# A minibinder against a DUF4375 domain-containing protein

The binder covered a largely helical surface on its target, a DUF4375 domain-containing protein from Paenibacillaceae. Acidic side chains lay there among exposed hydrophobic ones, bordered by loops. The 94-residue binder met this surface mainly with its third helix and first strand.

Target sequence: MSLPDHSIRLLIPSKETFTPDDLVEQIASVIYEKELLSVRNRVEELPELLKTIIWVIDFDTELSINGILGFFENSSGNYLNATIRTLRLIEAVEDADLLEQIEKRIEGIDFSSEIELQPGQITTFEQRHRIDEQILSEIAALAAQLYLSSEDRNIFDYLLKYLSKDWPAKSKELKQTISD

Starting binder sequence: GVRVIAPGVDPSRAKGKHSKATPNGIEIELEDPEDAVEAVELVLEAQGVPEDIIEEVLEDVKEDLEANPDKDLLLSQIKTANGAFRFIYRKLLK

Here is the predicted structure of the unmutated complex.
Amino acid sequence: MSLPDHSIRLLIPSKETFTPDDLVEQIASVIYEKELLSVRNRVEELPELLKTIIWVIDFDTELSINGILGFFENSSGNYLNATIRTLRLIEAVEDADLLEQIEKRIEGIDFSSEIELQPGQITTFEQRHRIDEQILSEIAALAAQLYLSSEDRNIFDYLLKYLSKDWPAKSKELKQTISD
Amino acid sequence: GVRVIAPGVDPSRAKGKHSKATPNGIEIELEDPEDAVEAVELVLEAQGVPEDIIEEVLEDVKEDLEANPDKDLLLSQIKTANGAFRFIYRKLLK
Repeated sequence: MSLPDHSIRLLIPSKETFTPDDLVEQIASVIYEKELLSVRNRVEELPELLKTIIWVIDFDTELSINGILGFFENSSGNYLNATIRTLRLIEAVEDADLLEQIEKRIEGIDFSSEIELQPGQITTFEQRHRIDEQILSEIAALAAQLYLSSEDRNIFDYLLKYLSKDWPAKSKELKQTISD
Repeated sequence: GVRVIAPGVDPSRAKGKHSKATPNGIEIELEDPEDAVEAVELVLEAQGVPEDIIEEVLEDVKEDLEANPDKDLLLSQIKTANGAFRFIYRKLLK
């Protein structure tokens, strides 16, 4: 374990054995705390199981609080490509395809060359007024098809189904990685 | 500054000192604890959460903010309240 060593332990339920539900609940409860800032800044460096959960939680949180444009404009948007990959990994394919289409609409926008964006970041709150109204309408129409507005899809169902596949093996591998 | 949008909320609900109605939702600039309380209330309301459940969540948020009113923690309190709620009650949000 090469990085945020002791902070990673805060993500793990204190129980000796725990379920996928226990792990997701623990992470959702603590991930935004100050002590986990270094983890949030270095999610790519975490074990695959943990970063999968974190990217799902962050996408869901940003989307539900600030909408699709807010997701792109906040620090969470820095992980857009990782979020798309994560949605495909948990087999939320419809939402992965939608998010990819939204990404392509935003990539076509010509922002000022004086604006420095972080990796994965596409826009900022200050740039929202520069986006063409037709493009915004197209993005809104695509976002309205995401799981958040769906009667049939719930992102946590996809996540829990993914985690539950071979959970004893996943759980054992996670514990071994954290102990090292 | 740090802000929350709260999409899908009735524009007339923009009543806080640092909130305003926009085409994207109610923008709330997070300057003090009252802004965070307003944000949680509006976000949960937009998700169709029953009023009595919202009141319980807001009591917990208010207690946490009274214990630690740090402006830099307002967004994390909002995210934690919403995120943990959405996972715990995920079947009710379908």

All structures and binding outcomes described here were computed rather than measured. Each variant was made from the best design so far, called the template, and compared with it.

## Helix 3 and the binder's tail

The first variant changed lysine 94 to asparagine at the binder's C-terminus, where the lysine only grazed target Asp157. Once this mutation was made, the binder was predicted to grip about as tightly as the template, which was kept. Asn94 formed hydrogen bonds with target Asn154 and the backbone of Arg153, but these probably counted for little at a mobile chain end.

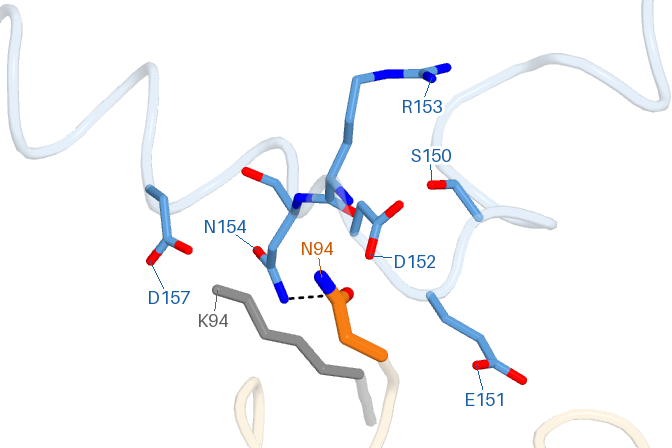
Lysine 94 to asparagine, with the old side chain in gray, the new one in orange, and target residues including Arg153, Asn154 and Asp157 in blue. Dashes in these pictures mark polar contacts in a single prediction; the text goes by what most predictions agree on, which may be fewer bonds.

The binder was next altered by mutating lysine 79 to tryptophan. In helix 3, this lysine lay against target Tyr32 and Thr61 and formed a salt bridge with Glu62. The predicted grip was greatly loosened. No reliable placement of the binder emerged, so the new contacts were unknown, though a rigid indole may have been too bulky here.

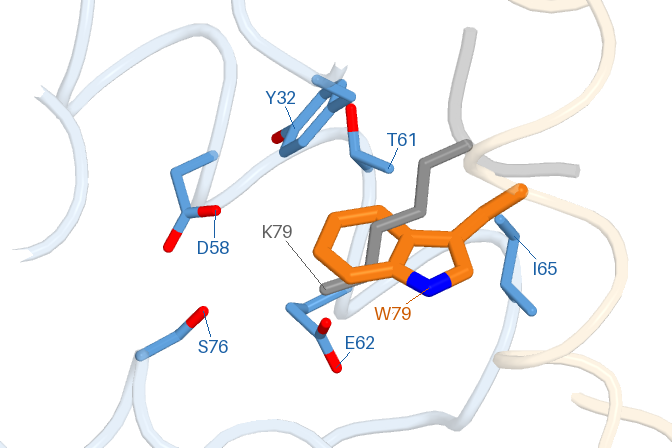
Lysine 79 to tryptophan, with target Tyr32, Thr61 and Glu62.

Another variant changed lysine 79 to isoleucine, replacing the same partner of target Tyr32, Thr61 and Glu62. If tested, it would be expected to come out far behind the template. Ile79 still touched Tyr32 and Thr61, but the salt bridge was gone and binder Ser76 parted from Tyr32. A short, branched hydrocarbon probably made a poor neighbor for the charged Glu62.

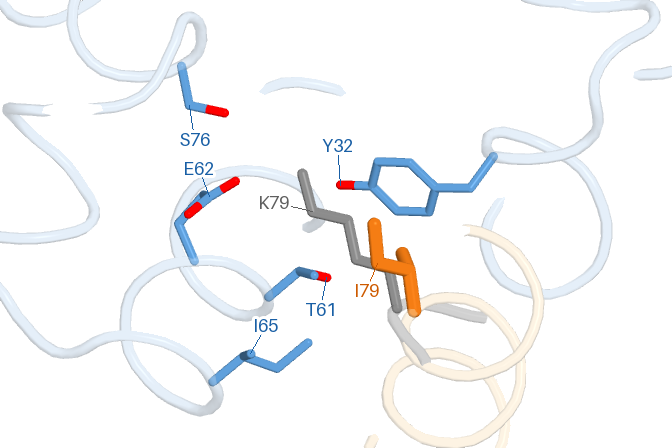
Lysine 79 to isoleucine, with target Tyr32, Thr61 and Glu62.

Arginine 86 to alanine shortened a helix 3 side chain that had rested on target Asp60 and Ser64 and paired its charge with Asp60. With this mutation, the binder was predicted to grip more loosely than the template. Ala86 scarcely reached the target, and binder Asn82 lost its hydrogen bond to Ser64, although binder Ile5 gained a backbone hydrogen bond with target Asn66. Leaving Asp60 without its positive partner was the likely cost.

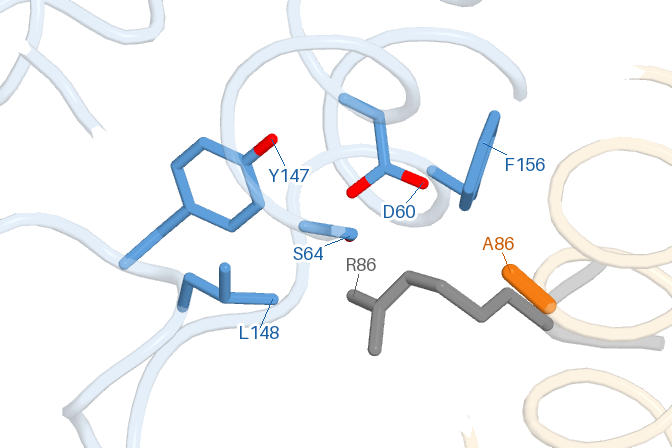
Arginine 86 to alanine, with target Asp60, Ser64 and Phe156.

## Strand 1 and the surface around target Ile65

Strand 1 of the binder was altered by mutating valine 4 to methionine, at a position that leaned on target Ile65. The modelled grip was thereby loosened. Met4 kept that contact, and binder Pro7 now reached Ile65 too, so the contacts did not explain the loss. Valine's stronger preference for strands may have mattered.

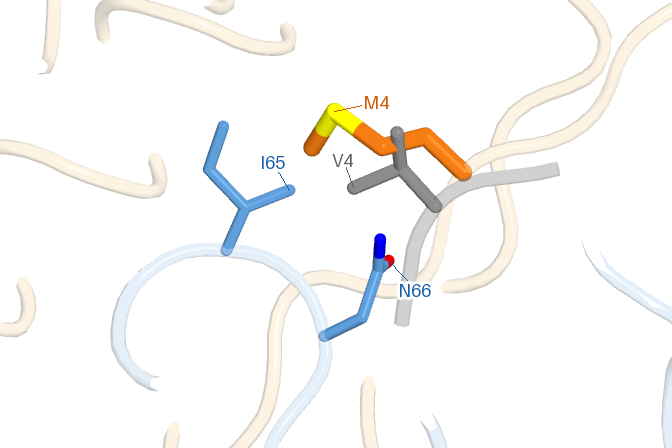
Valine 4 to methionine, with target Ile65 and Asn66.

Further along the strand, alanine 6 to isoleucine enlarged a residue that only brushed target Ile65. In a test, this variant would be expected to finish ahead, and it became the template. Ile6 itself still made little contact. In helix 3, binder Ile78 gained contact with Ile65, while Asn82 lost its hydrogen bond to target Ser64 and Arg86 its packing there. The benefit was probably indirect, perhaps from a β-branched residue steadying the strand.

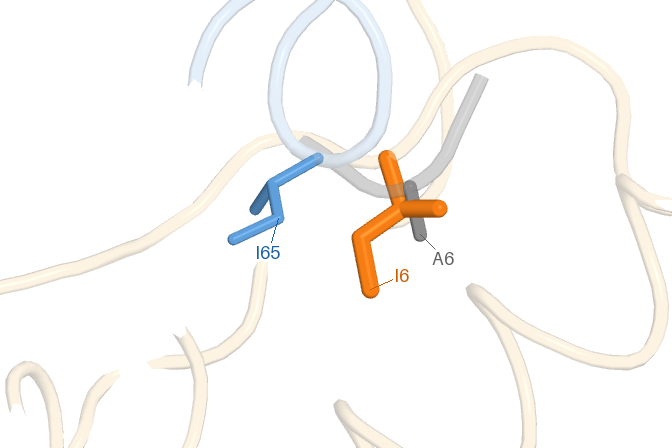
Alanine 6 to isoleucine, with target Ile65.

Lysine 79 to glutamine replaced a binder residue that now touched target Ile65 as well as Tyr32 and Thr61, and still paired with Glu62. Once it was made, the predicted grip was about as tight as the template's, and lysine was retained. Gln79 lay against Tyr32 and Thr61 without a salt bridge. The charge thus appeared dispensable, provided the side chain was slender, flexible and polar at its tip, as tryptophan and isoleucine were not.

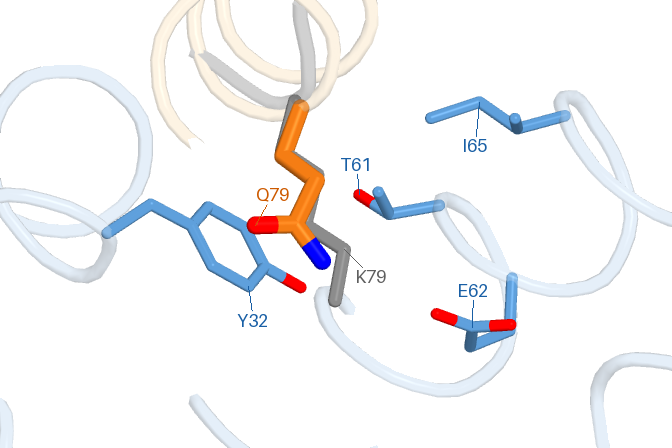
Lysine 79 to glutamine, with target Tyr32, Thr61, Glu62 and Ile65.

The binder was then altered by valine 43 to isoleucine in helix 1, together with isoleucine 78 to threonine and lysine 79 to aspartate in helix 3. Each old residue touched target Ile65, and the lysine also met Tyr32, Thr61 and Glu62. The computed grip was severely loosened, and no dependable bound arrangement was found. Repulsion between the new aspartate and target Glu62 was plausible, but could not be separated from the other changes.

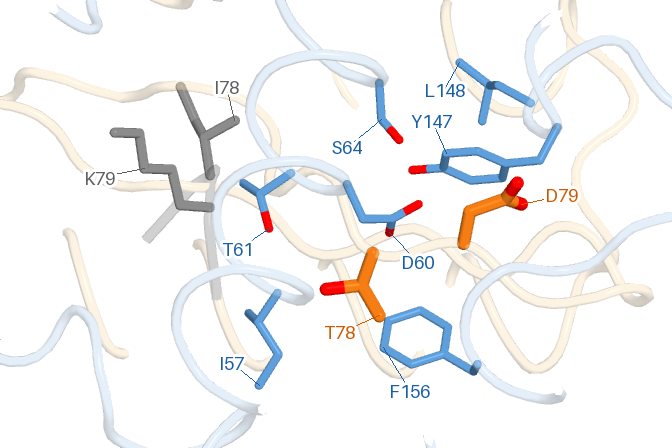
Lysine 79 to aspartate and isoleucine 78 to threonine, laid onto the template's pose, with target residues including Asp60, Thr61 and Ser64.

Another variant combined isoleucine 5 to methionine, valine 43 to asparagine and lysine 94 to histidine. Binder Ile5 had touched target Phe125 and made a backbone hydrogen bond to Asn66, Val43 had met target Ile65, and Lys94 by now lay on target Asn154 and paired with Asp157. If tested, the combination would be expected to trail the template. Met5 preserved the old contacts, Asn43 hardly reached Ile65, and His94 traded the salt bridge for a hydrogen bond to Asn154. Binder Val4 also left Ile65, though Ile6 moved onto it. Poorer hydrophobic cover of Ile65 was one possible cause, but no mutation was isolated.

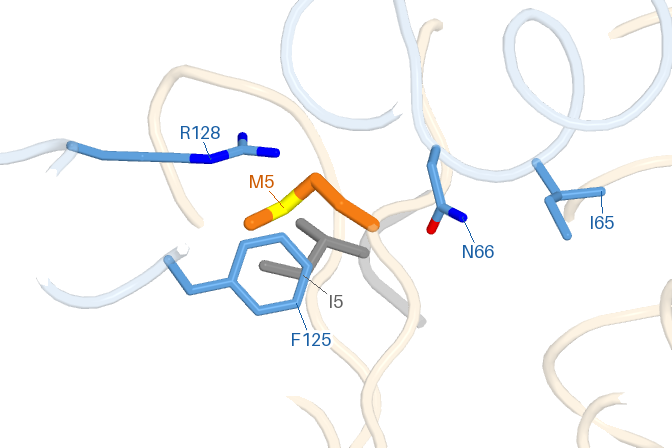
Isoleucine 5 to methionine, with target Ile65, Asn66, Phe125 and Arg128.

Asparagine 82 to leucine replaced a polar helix 3 residue lying against target Ile65. Once it was made, the binder was predicted to grip more tightly, and this variant became the template. Leu82 also lay on Ile65, from which binder Ile78 and Lys79 withdrew. Binder Leu75 gained contact with target Ile122, and binder Arg86 with target Ser64. Leucine probably suited this hydrophobic neighbor because, unlike an amide, it could be buried without giving up hydrogen bonds to water.

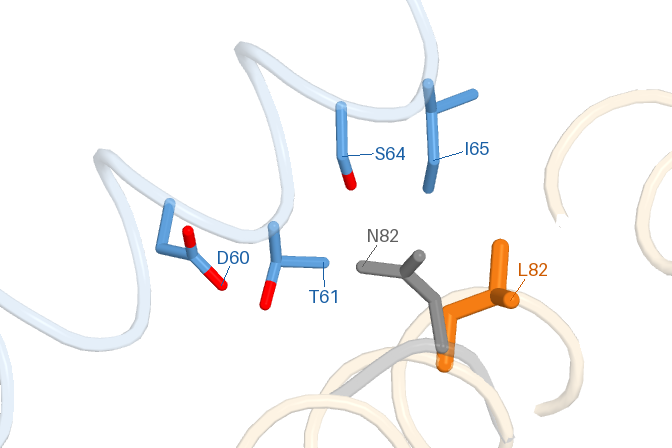
Asparagine 82 to leucine, with target Asp60, Thr61, Ser64 and Ile65.

The binder loop after strand 1 was altered by mutating proline 7 to tyrosine, where the proline sat against target Asn66 and Gly67. The predicted grip was much loosened. Tyr7 kept those contacts and added hydrogen bonds to target Arg128 and the Asn66 backbone, but binder Arg3, Val43 and Leu75 came away from target Phe125, Ile65 and Ile122, respectively. The large ring, or the loss of proline's rigidity, may have shifted the whole binder.

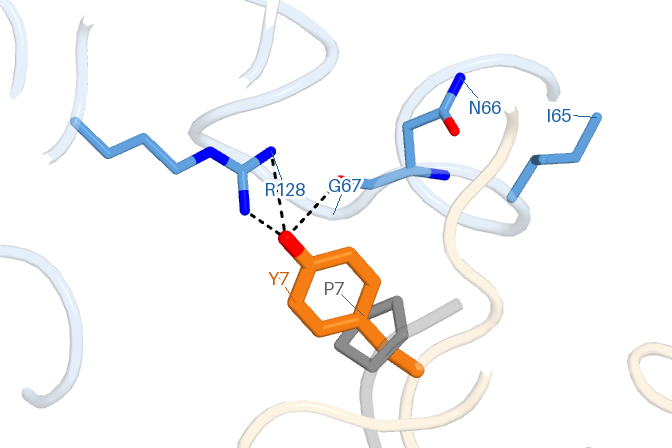
Proline 7 to tyrosine, with target Asn66, Gly67 and Arg128.

## The flanks of the site and the face of helix 3

Phenylalanine 87 to serine removed a helix 3 ring that spread over target Asp21, Val24, Glu25, Phe156 and Leu160. In a test, this variant would be expected to come out about level with the template, and it was not carried forward. Ser87 touched only Phe156. New contacts elsewhere may have compensated, as binder Val43 and Gln47 engaged target Ser64 and binder Ile78 returned to target Ile65.

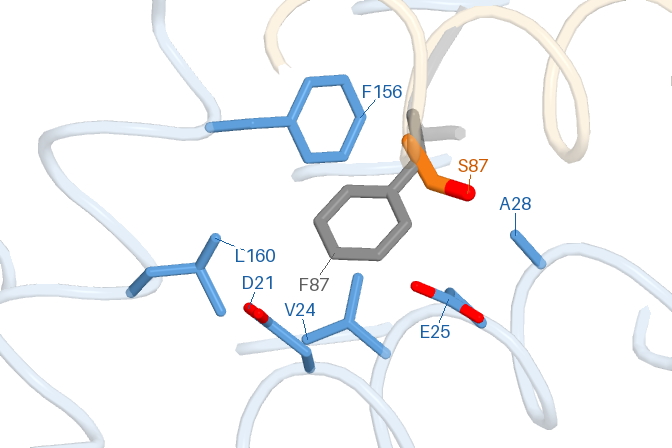
Phenylalanine 87 to serine, with target Asp21, Val24, Glu25, Phe156 and Leu160.

Asparagine 24 to phenylalanine, in a binder loop, came together with leucine 82 to isoleucine and isoleucine 88 to asparagine in helix 3. The old residues had touched target Arg128, Ile65 and Glu25, respectively. With these mutations, the binder was predicted to grip more tightly, and all three entered the template. Phe24 settled among target Leu69, Arg128, His129 and Leu136, Ile82 stayed on Ile65, and Asn88 only skimmed Glu25. Binder Gln47 and Arg86 gained hydrogen bonds to target Ser64. An aromatic ring covering a partly hydrophobic patch was a plausible explanation, although its share was never isolated.

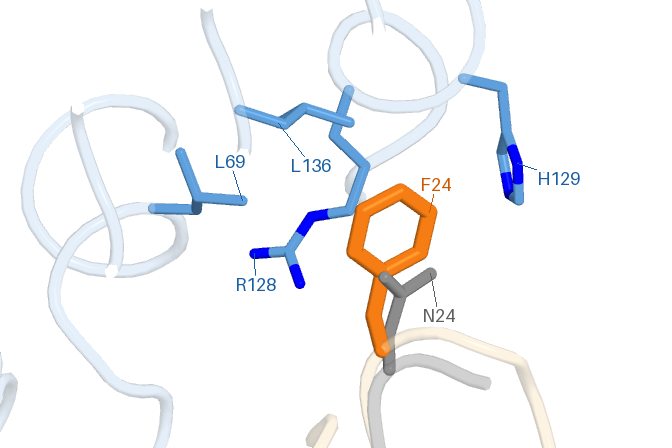
Asparagine 24 to phenylalanine, with target Leu69, Arg128, His129 and Leu136.

The binder was next altered by arginine 3 to leucine, lysine 79 to methionine and arginine 86 to isoleucine. Arg3 in strand 1 had rested on target Phe125, while Lys79 and Arg86 had paired with target Glu62 and Asp60. The modelled grip was sharply loosened. Leu3 and Met79 kept the same neighbors, but Ile86 made only glancing contact, and the salt bridges from positions 79 and 86 vanished. Binder Arg90 switched from target Asp21 to Asp60. Together, the mutations probably left too little polarity facing an acidic surface.

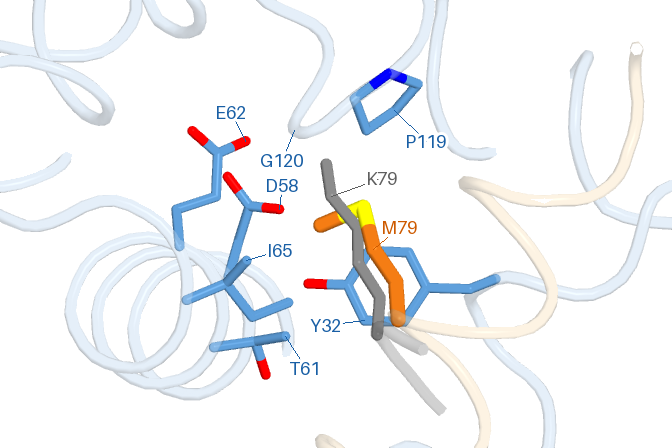
Lysine 79 to methionine, with target Tyr32, Thr61 and Glu62.

Arginine 86 to lysine changed the binder residue that paired with target Asp60 and hydrogen-bonded to Ser64. If tested, it would be expected to finish roughly even with the template, so arginine stayed. Lys86 reproduced both interactions. Set beside the alanine variant, this suggested that a long, positive side chain mattered more than arginine's particular shape.

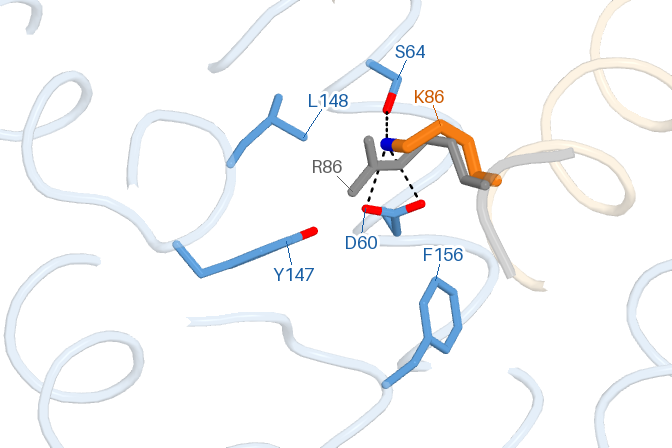
Arginine 86 to lysine, with target Asp60 and Ser64.

Threonine 80 to tryptophan enlarged a helix 3 residue in faint contact with target Ala28, Ser29 and Tyr32. Once it was made, the binder was predicted to grip about as tightly as the template, which was retained. Trp80 lay against Ser29 and hydrogen-bonded to its backbone, but probably buried too little hydrophobic surface to help.

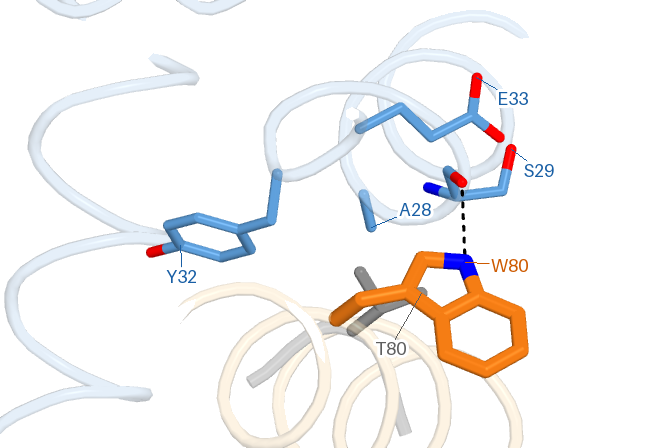
Threonine 80 to tryptophan, with target Ala28, Ser29 and Tyr32.

## The interface as a whole

The best design carried alanine 6 to isoleucine, asparagine 24 to phenylalanine, asparagine 82 to isoleucine and isoleucine 88 to asparagine. It was predicted to bind far better than the starting design, with a confidently modelled interface.

Final binder sequence: GVRVIIPGVDPSRAKGKHSKATPFGIEIELEDPEDAVEAVELVLEAQGVPEDIIEEVLEDVKEDLEANPDKDLLLSQIKTAIGAFRFNYRKLLK

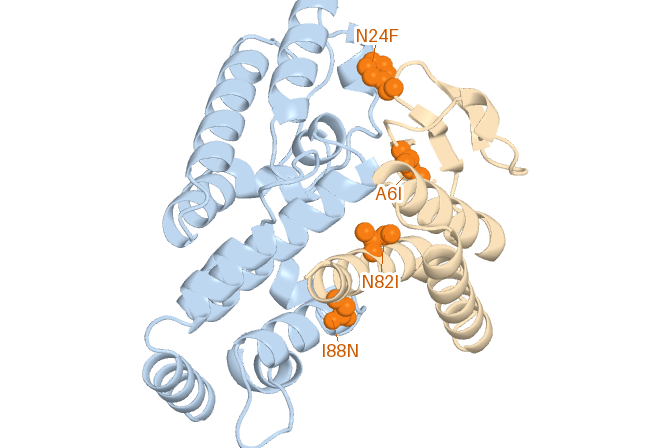
The final complex, with the target in pale blue, the binder in pale orange, and side chains that differ from the start as orange spheres.

The predictions favored a binder that surrounded target Ile65 with aliphatic side chains: Val4, Val43, Ile78, and leucine or isoleucine at position 82. They favored β-branched residues at binder positions 4 and 6, on either side of Ile5 and its backbone hydrogen bond to target Asn66, followed by proline at 7. Binder Phe24, against the target patch around Leu69 and Leu136, was favored as part of a combination.

Along helix 3, the predictions preferred lysine or glutamine at 79, near target Glu62, and arginine or lysine at 86, facing target Asp60. Binder positions 80, 87 and 94 each tolerated a quite different residue. The changes to avoid, by these predictions, were methionine at 4, tyrosine at 7, bulky or branched hydrophobic residues at 79, and loss of the long, positive side chain at 86.